Scientist: How does a minibinder hold on to a site where hydrophobic helical side chains lie among acidic ones? The target is a response regulatory domain-containing protein from Candidatus Rokubacteria bacterium.

Target sequence: MAAAAETLPNLRGISTLLIEDNVDFRDAMETILQLCGARTIPVSSISEARASLETGPPDIIVSDLVLPDGTGADFMDWLRDLPSQKGGAVAVVAVTAFPHYFPAVKTRGFAAYLVKPVDLSDLCWTVASILGRGSRATSAPAP

Starting binder: SLSFYRFLLRRLKAARNNKRLARQYLKGAEQLERKYERRLRRQRAASSSSSEEAEAEEAATRELLRRVRELVRRFERIVRQ

Backbone model:
Amino acid sequence: MAAAAETLPNLRGISTLLIEDNVDFRDAMETILQLCGARTIPVSSISEARASLETGPPDIIVSDLVLPDGTGADFMDWLRDLPSQKGGAVAVVAVTAFPHYFPAVKTRGFAAYLVKPVDLSDLCWTVASILGRGSRATSAPAP
Amino acid sequence: SLSFYRFLLRRLKAARNNKRLARQYLKGAEQLERKYERRLRRQRAASSSSSEEAEAEEAATRELLRRVRELVRRFERIVRQ
């Protein structure tokens, strides 16, 4: 049980679009995802995220809810209007310093949310779980 | 980044008993080291050395680099044991 909490998942072959304007936080999340084997495209704004999607959809998006040119909810609305092959169905993980914004996150269809300061191993395991690449092990079989 | 440095520091204990994990974290620490080395070079190359703000940023980068280098050495010891 304790040993499983101290491991990292295998995300090789996974591409991640990471939307975060804070340089320290963006670098930290990018680095841990890369250590897990993911290809990570870091951007600092919604407009940069839209431009990145023009080159092809990622397997998953990790997005801060507060960004310099809008909110993660604004980005989600735009994203979901895209055709599926352009990224309209891509899972999005929300990141927030303010968990009491949860009702808005839930109503926008985010796949998960993480509370800042983000536990970087939790970020990787959240991505792994959403993409079917494993789950953090437990000491007991599922009920 | 300071967030990633703090994360790695918390993982030293777990890495002592897992060399595979220690090697992963060592790679992360080395990446962070290279980022701060590059940042410091840019700060020095761009510096007119006239503003208090620029000097404070460089000093903060130097201190972070020193701490990261110590962390690299700690993970290297774990990998070697």

Colleague: It has to cover the nonpolar surface while leaving the carboxylates water or polar partners. All the structures and binding changes here are predictions, not measurements. Each variant is compared with the reference, the best design so far.

Scientist: What does p.Arg39His do in the binder's second helix?

Colleague: Arg39 only grazes target Val23 and Asp27. Predicted binding is essentially unchanged, so the starting design stays the reference. Histidine makes no lasting contact, suggesting that this position contributes little.

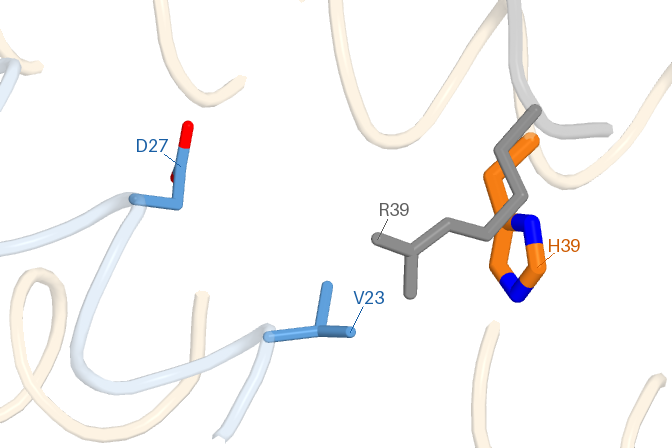
Binder p.Arg39His near target Val23 and Asp27, with the old side chain gray, the new one orange and target residues blue. The close-ups each come from a single predicted structure, whose polar contacts are dashed; the description keeps to bonds found in a majority of the models.

Scientist: And p.Ser1Trp with p.Ser3Asn?

Colleague: Ser1, in the opening loop, and Ser3, in the first helix, both hydrogen-bond to target Asp24. The pair is strongly disfavored by the calculation. No reliable bound arrangement emerges. Small hydroxyl side chains may suit this acidic spot, but neither swap can be blamed individually.

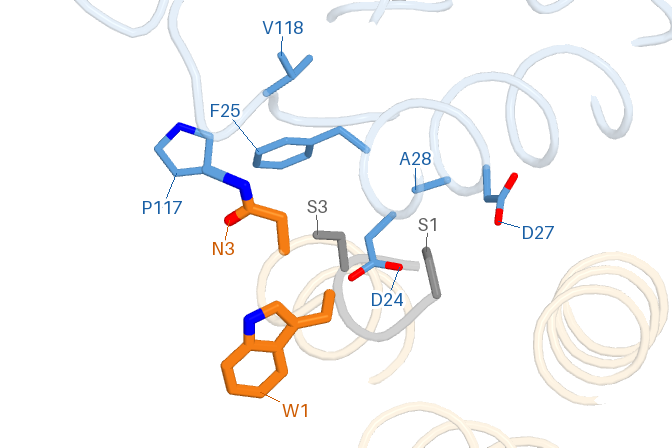
Binder p.Ser1Trp and p.Ser3Asn with target Asp24, Phe25, Asp27 and Ala28.

Scientist: What about p.Gln31Arg and p.Lys35Tyr in the second helix?

Colleague: Binder Gln31 brushes target Thr31 and Leu35, while binder Lys35 skims target Asp27, Glu30 and Thr31. This variant comes out far behind in the prediction. Its placement is uncertain, so contacts cannot explain why.

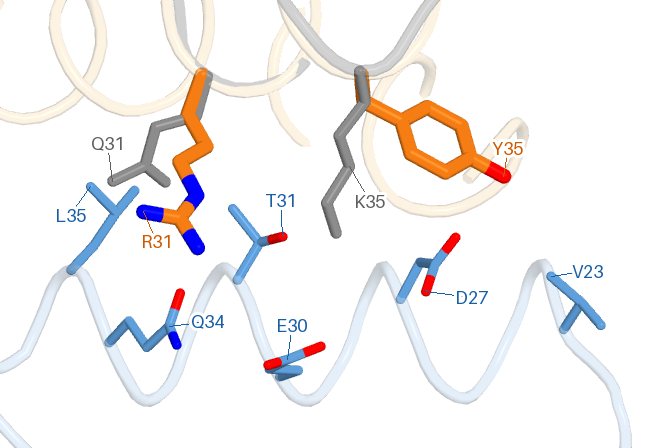
Binder p.Gln31Arg and p.Lys35Tyr, overlaid on the reference pose, with target Asp27, Glu30, Thr31 and Leu35.

Scientist: How does p.Gln31Asp fare?

Colleague: It replaces that same glutamine, lightly touching target Thr31 and Leu35. Predicted binding stays about level, and the swap is not kept. Aspartate finds no steady partner, though binder Leu21 gains contact with target Thr7. The glutamine apparently offers little to lose.

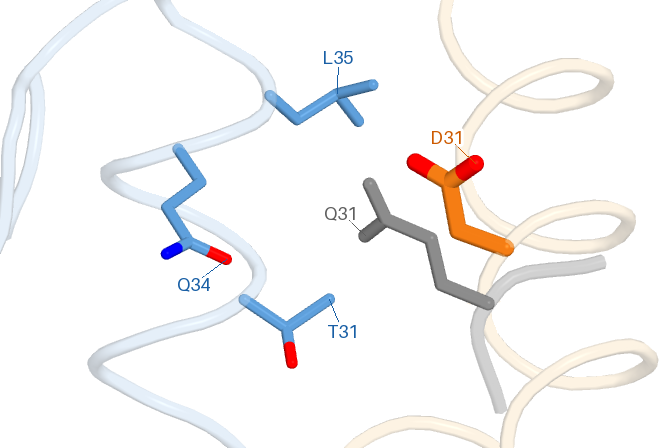
Binder p.Gln31Asp beside target Thr31, Gln34 and Leu35.

Scientist: What happens with p.Leu21Phe?

Colleague: Leu21, in the second helix, rests against target Glu6. The swap is predicted to impair binding. Phenylalanine reaches target Glu6 and Thr7, and binder Gln24 now meets target Leu8. These added contacts leave the loss unexplained: touching more need not mean fitting better.

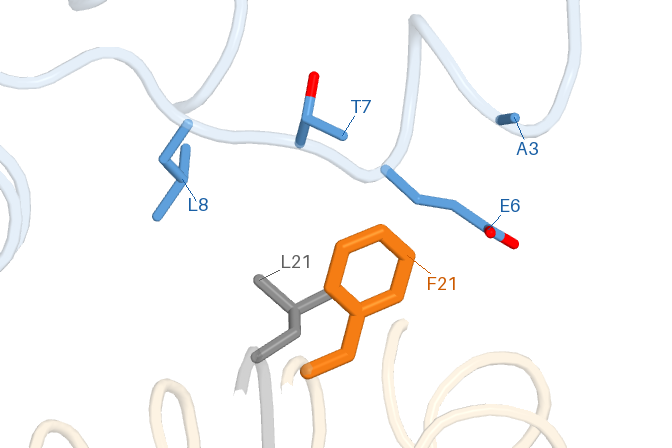
Binder p.Leu21Phe with target Ala3, Glu6, Thr7 and Leu8.

Scientist: And p.Ser3Leu together with p.Arg11Gln?

Colleague: Ser3 hydrogen-bonds to target Asp24 through both backbone and side chain, and Arg11, farther along the first helix, forms a salt bridge with target Asp119. Predicted binding is reduced. Leucine keeps the backbone bond and touches target Phe25 and Ala28, while glutamine has no stable contact. The new packing probably fails to repay the lost polar interactions, though their separate costs are unknown.

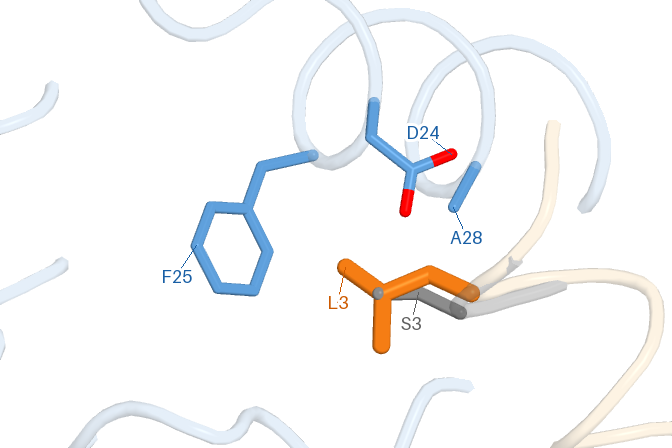
Binder p.Ser3Leu near target Asp24, Phe25 and Ala28.

Scientist: What of p.Ser3Glu with p.Leu21Val?

Colleague: The serine bonds to target Asp24, and the leucine lies against target Glu6. This combination is disfavored by the calculation. Glutamate keeps the backbone bond and touches target Phe25, but brings its negative charge close to target Asp24, against which binder Ser1 stops packing. Valine contacts target Glu6 and Thr7. Repulsion plausibly outweighs contacts gained elsewhere, although valine may also contribute.

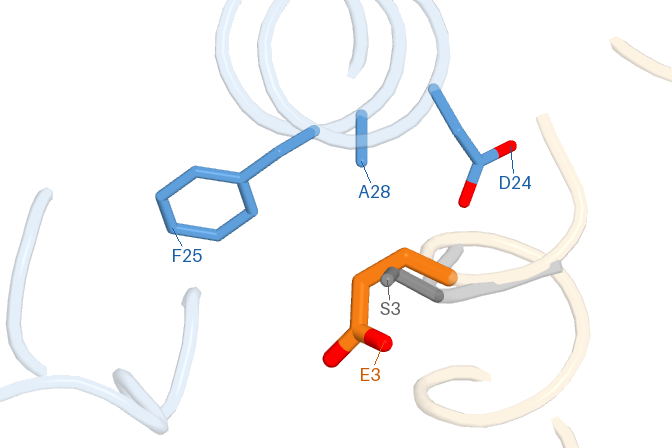
Binder p.Ser3Glu near target Asp24, Phe25 and Ala28.

Scientist: How about p.Gln31Leu?

Colleague: Binder Gln31 makes only glancing contact with target Thr31 and Leu35. Predicted binding is improved, and this variant becomes the reference. The new leucine settles against target Leu35. Elsewhere, binder Ser1 meets target Asp27, binder Gln24 meets target Leu8, and binder Tyr25 hydrogen-bonds to the backbone of target Glu6. A nonpolar side chain probably covers target Leu35 in a way that neither glutamine nor aspartate can.

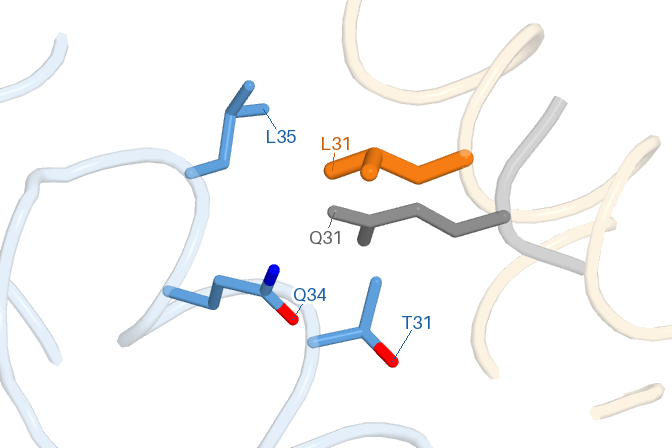
Binder p.Gln31Leu beside target Thr31, Gln34 and Leu35.

Scientist: What do p.Asn18Asp and p.Gln24Leu do on that background?

Colleague: Asn18 sits in a binder loop without a regular target partner, and Gln24, in the second helix, touches target Leu8. The pair comes out ahead in the prediction, so both swaps join p.Gln31Leu in the reference. Binder Asp18 remains unengaged, but binder Leu24 spans target Leu8 and Leu35, and binder Lys35 gains a hydrogen bond to target Thr31. Hydrophobic burial at position 24 is the likelier explanation, though neither swap is tested alone.

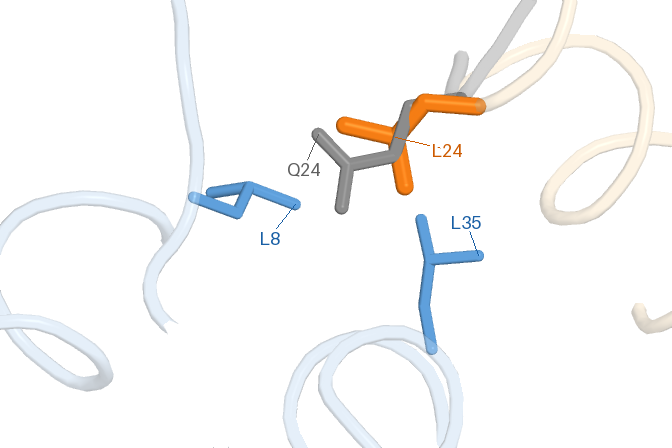
Binder p.Gln24Leu with target Leu8 and Leu35.

Scientist: And p.Lys35Tyr by itself?

Colleague: In this reference, binder Lys35 forms a salt bridge with target Glu30, and both lies against and hydrogen-bonds to target Thr31. Predicted binding is sharply reduced. The variant has no dependable pose, but tyrosine cannot supply lysine's positive charge or flexibility, which may be the reason. The swap might also account for the earlier result with p.Gln31Arg, although the background differs.

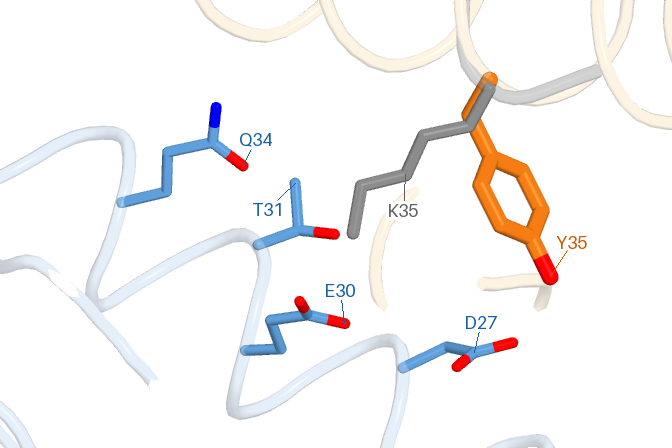
Binder p.Lys35Tyr, overlaid on the reference pose, with target Asp27, Glu30, Thr31 and Gln34.

Scientist: What follows from p.Leu24Tyr?

Colleague: Binder Leu24 lies across target Leu8 and Leu35. The swap is predicted to impair binding severely. The complex cannot be modelled with confidence, so it is only an inference that a large ring with a polar tip fits poorly against those leucines.

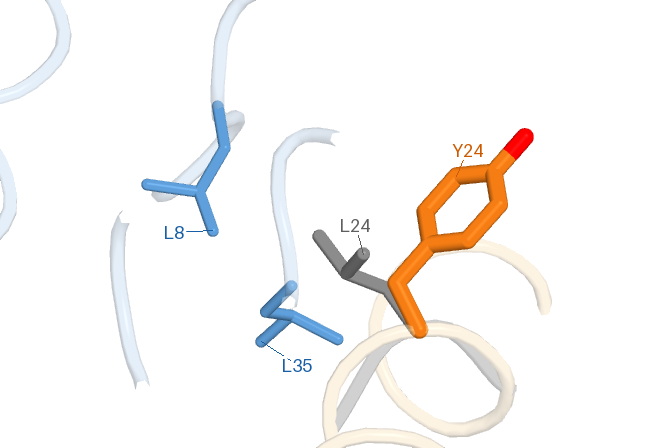
Binder p.Leu24Tyr, overlaid on the reference pose, with target Leu8 and Leu35.

Scientist: How do p.Ser3Ile and p.Phe7Trp behave together?

Colleague: Ser3 bonds to target Asp24, and Phe7, also in the first helix, contacts target Ile32 and Leu120. The prediction is roughly a tie, and the reference stands. Isoleucine rests on target Asp24, Phe25 and Ala28, while tryptophan keeps phenylalanine's partners and adds target Leu8. However, binder positions 2 and 3 lose their hydrogen bonds to target Asp24, and binder Ser1 loses some packing. Extra nonpolar contact may offset those losses.

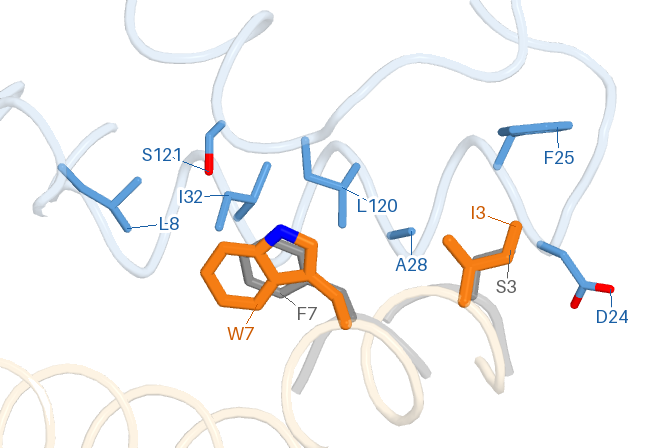
Binder p.Ser3Ile and p.Phe7Trp with target Leu8, Asp24, Phe25, Ala28, Ile32 and Leu120.

Scientist: And p.Leu2Val?

Colleague: Leu2 begins the first helix and hydrogen-bonds to target Asp24 through its backbone. Predicted binding is about unchanged, so leucine stays. Valine preserves that bond, although binder Lys35 loses its hydrogen bond to target Thr31. A contact made by the backbone presumably depends little on which of these side chains is present.

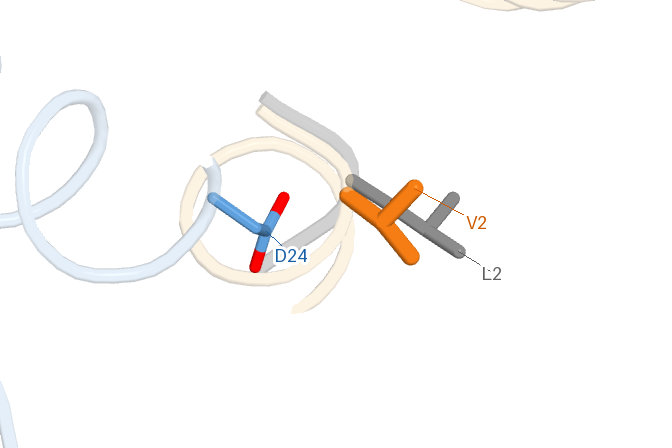
Binder p.Leu2Val beside target Asp24.

Scientist: What about p.Leu2Glu with p.Leu24Lys?

Colleague: Binder Leu2 offers its backbone to target Asp24, while binder Leu24 covers target Leu8 and Leu35. The variant is heavily disfavored by the calculation. Both new residues keep those contacts, but binder Arg11 loses a salt bridge to target Glu6, binder Leu21 leaves target Thr7, and binder Lys35 loses its bond to target Thr31. Lysine's charge against leucines could be costly, as could glutamate near an aspartate, and this pair cannot distinguish the two.

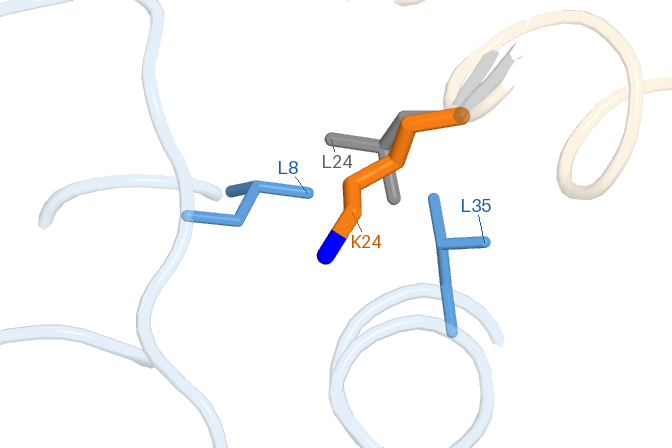
Binder p.Leu24Lys with target Leu8 and Leu35.

Scientist: And if the swaps are p.Ala14Pro and p.Leu24Phe?

Colleague: Ala14, in the first helix, touches target Glu6, and binder Leu24 again sits on target Leu8 and Leu35. This pair comes out behind in the prediction. Both replacements retain their partners, but binder Arg11 loses its bridge to target Asp119, and binder Lys27 parts from target Leu35. Proline may distort the helix, since it lacks a backbone amide hydrogen, or the aromatic ring may displace its neighbors.

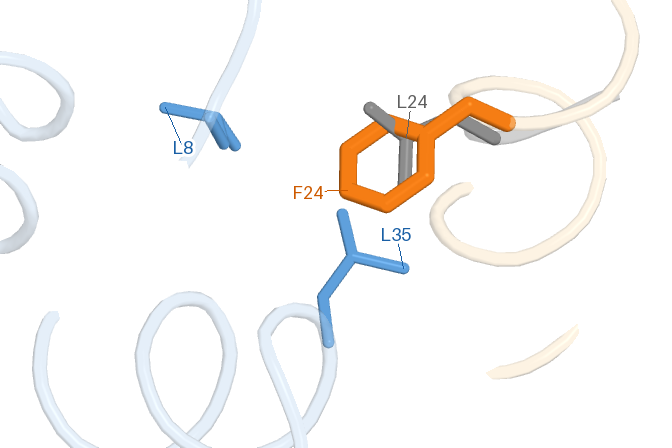
Binder p.Leu24Phe with target Leu8 and Leu35.

Scientist: What is the effect of p.Phe4Met with p.Phe7Leu?

Colleague: In the first helix, Phe4 covers target Ala28, Thr31 and Ile32, and Phe7 covers target Ile32 and Leu120. Together the swaps are predicted to impair binding. Methionine keeps the same partners, but leucine holds only target Leu120. Binder Ala14 and Leu21 also lose contacts with the target's loop, despite gains elsewhere. The rings probably fill this surface more completely, though the pair does not show which matters more.

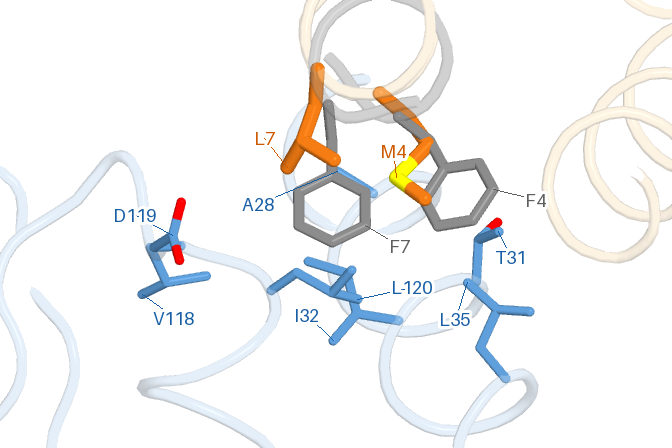
Binder p.Phe4Met and p.Phe7Leu with target Ala28, Thr31, Ile32 and Leu120.

Scientist: How about p.Leu2Met and p.Lys27Leu?

Colleague: Leu2 makes its backbone bond to target Asp24, and Lys27, in the second helix, leans on target Leu35. Predicted binding is reduced. Methionine retains the bond and binder Ser1 gains one to target Asp24, but the new leucine scarcely reaches target Leu35. Lysine's long hydrocarbon stem may span a distance that leucine cannot, although an effect of methionine is not excluded.

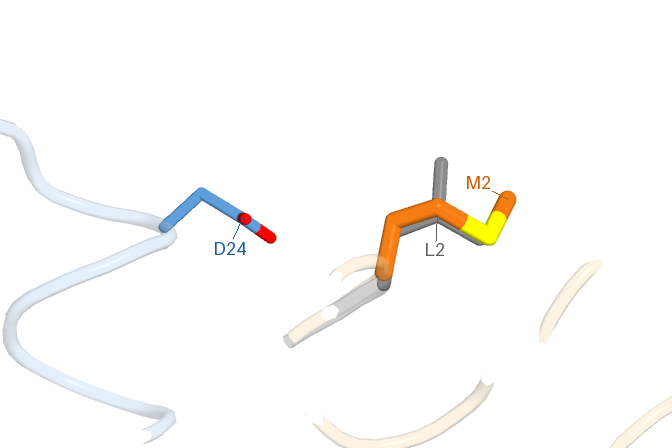
Binder p.Leu2Met beside target Asp24.

Scientist: What does p.Phe4Ile do?

Colleague: It replaces the ring lying over target Ala28, Thr31 and Ile32, and is disfavored by the calculation. Isoleucine keeps those partners and adds target Leu120. Meanwhile, binder Ser1 changes how it bonds to target Asp24 and pulls away from target Asp27 and Ala28. The flat ring may seat the start of the helix better than a branched side chain does.

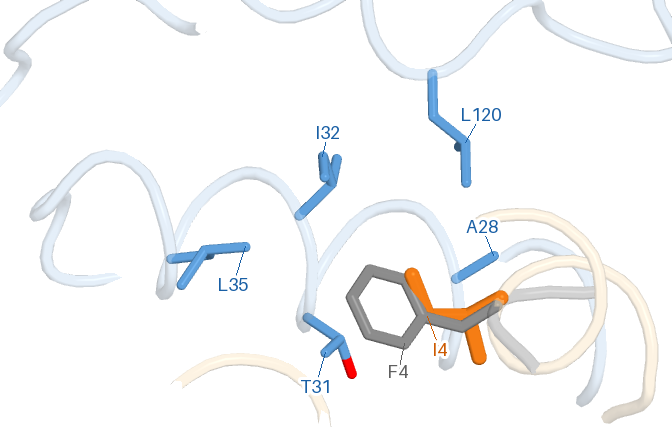
Binder p.Phe4Ile with target Ala28, Thr31, Ile32, Leu35 and Leu120.

Scientist: Which design is best overall?

Colleague: The one carrying p.Asn18Asp, p.Gln24Leu and p.Gln31Leu. It comes out far ahead of the start in the prediction, with a confidently modelled interface.

Its sequence: SLSFYRFLLRRLKAARNDKRLARLYLKGAELLERKYERRLRRQRAASSSSSEEAEAEEAATRELLRRVRELVRRFERIVRQ

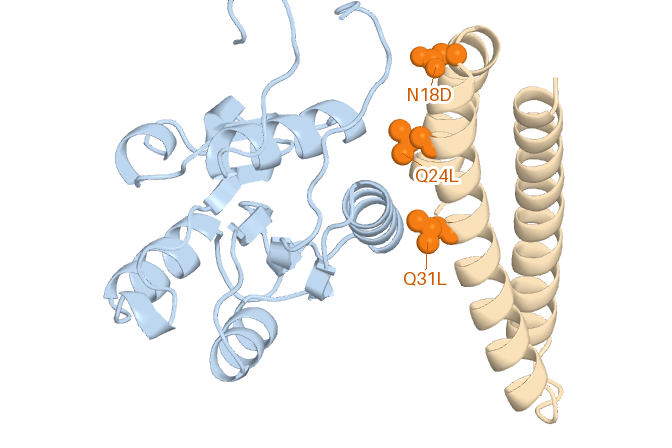
The whole final complex, with the target pale blue, the binder pale orange, and the side chains from p.Asn18Asp, p.Gln24Leu and p.Gln31Leu as orange spheres.

Scientist: So what does this target want from a binder?

Colleague: The predictions favor a fitted hydrophobic center with polar anchors around it. Leucines at binder positions 24 and 31 together cover target Leu8 and Leu35, assisted by binder Tyr25 and Lys27. Binder Phe4 and an aromatic residue at position 7 cover the surface around target Ala28, Ile32 and Leu120. At the edges, the predictions favor keeping binder Lys35 against target Glu30 and Thr31, binder Arg11 against target Glu6 and Asp119, and the binder's serine-rich tip hydrogen-bonded to target Asp24. Binder positions 2 and 39 appear more forgiving.

They disfavor tyrosine at binder positions 24 and 35, phenylalanine at 21 and isoleucine at 4. Less certainly, because the evidence comes from paired swaps, they argue against acidic or very bulky residues near target Asp24, charge against the target's leucines, and proline within the binder's first helix.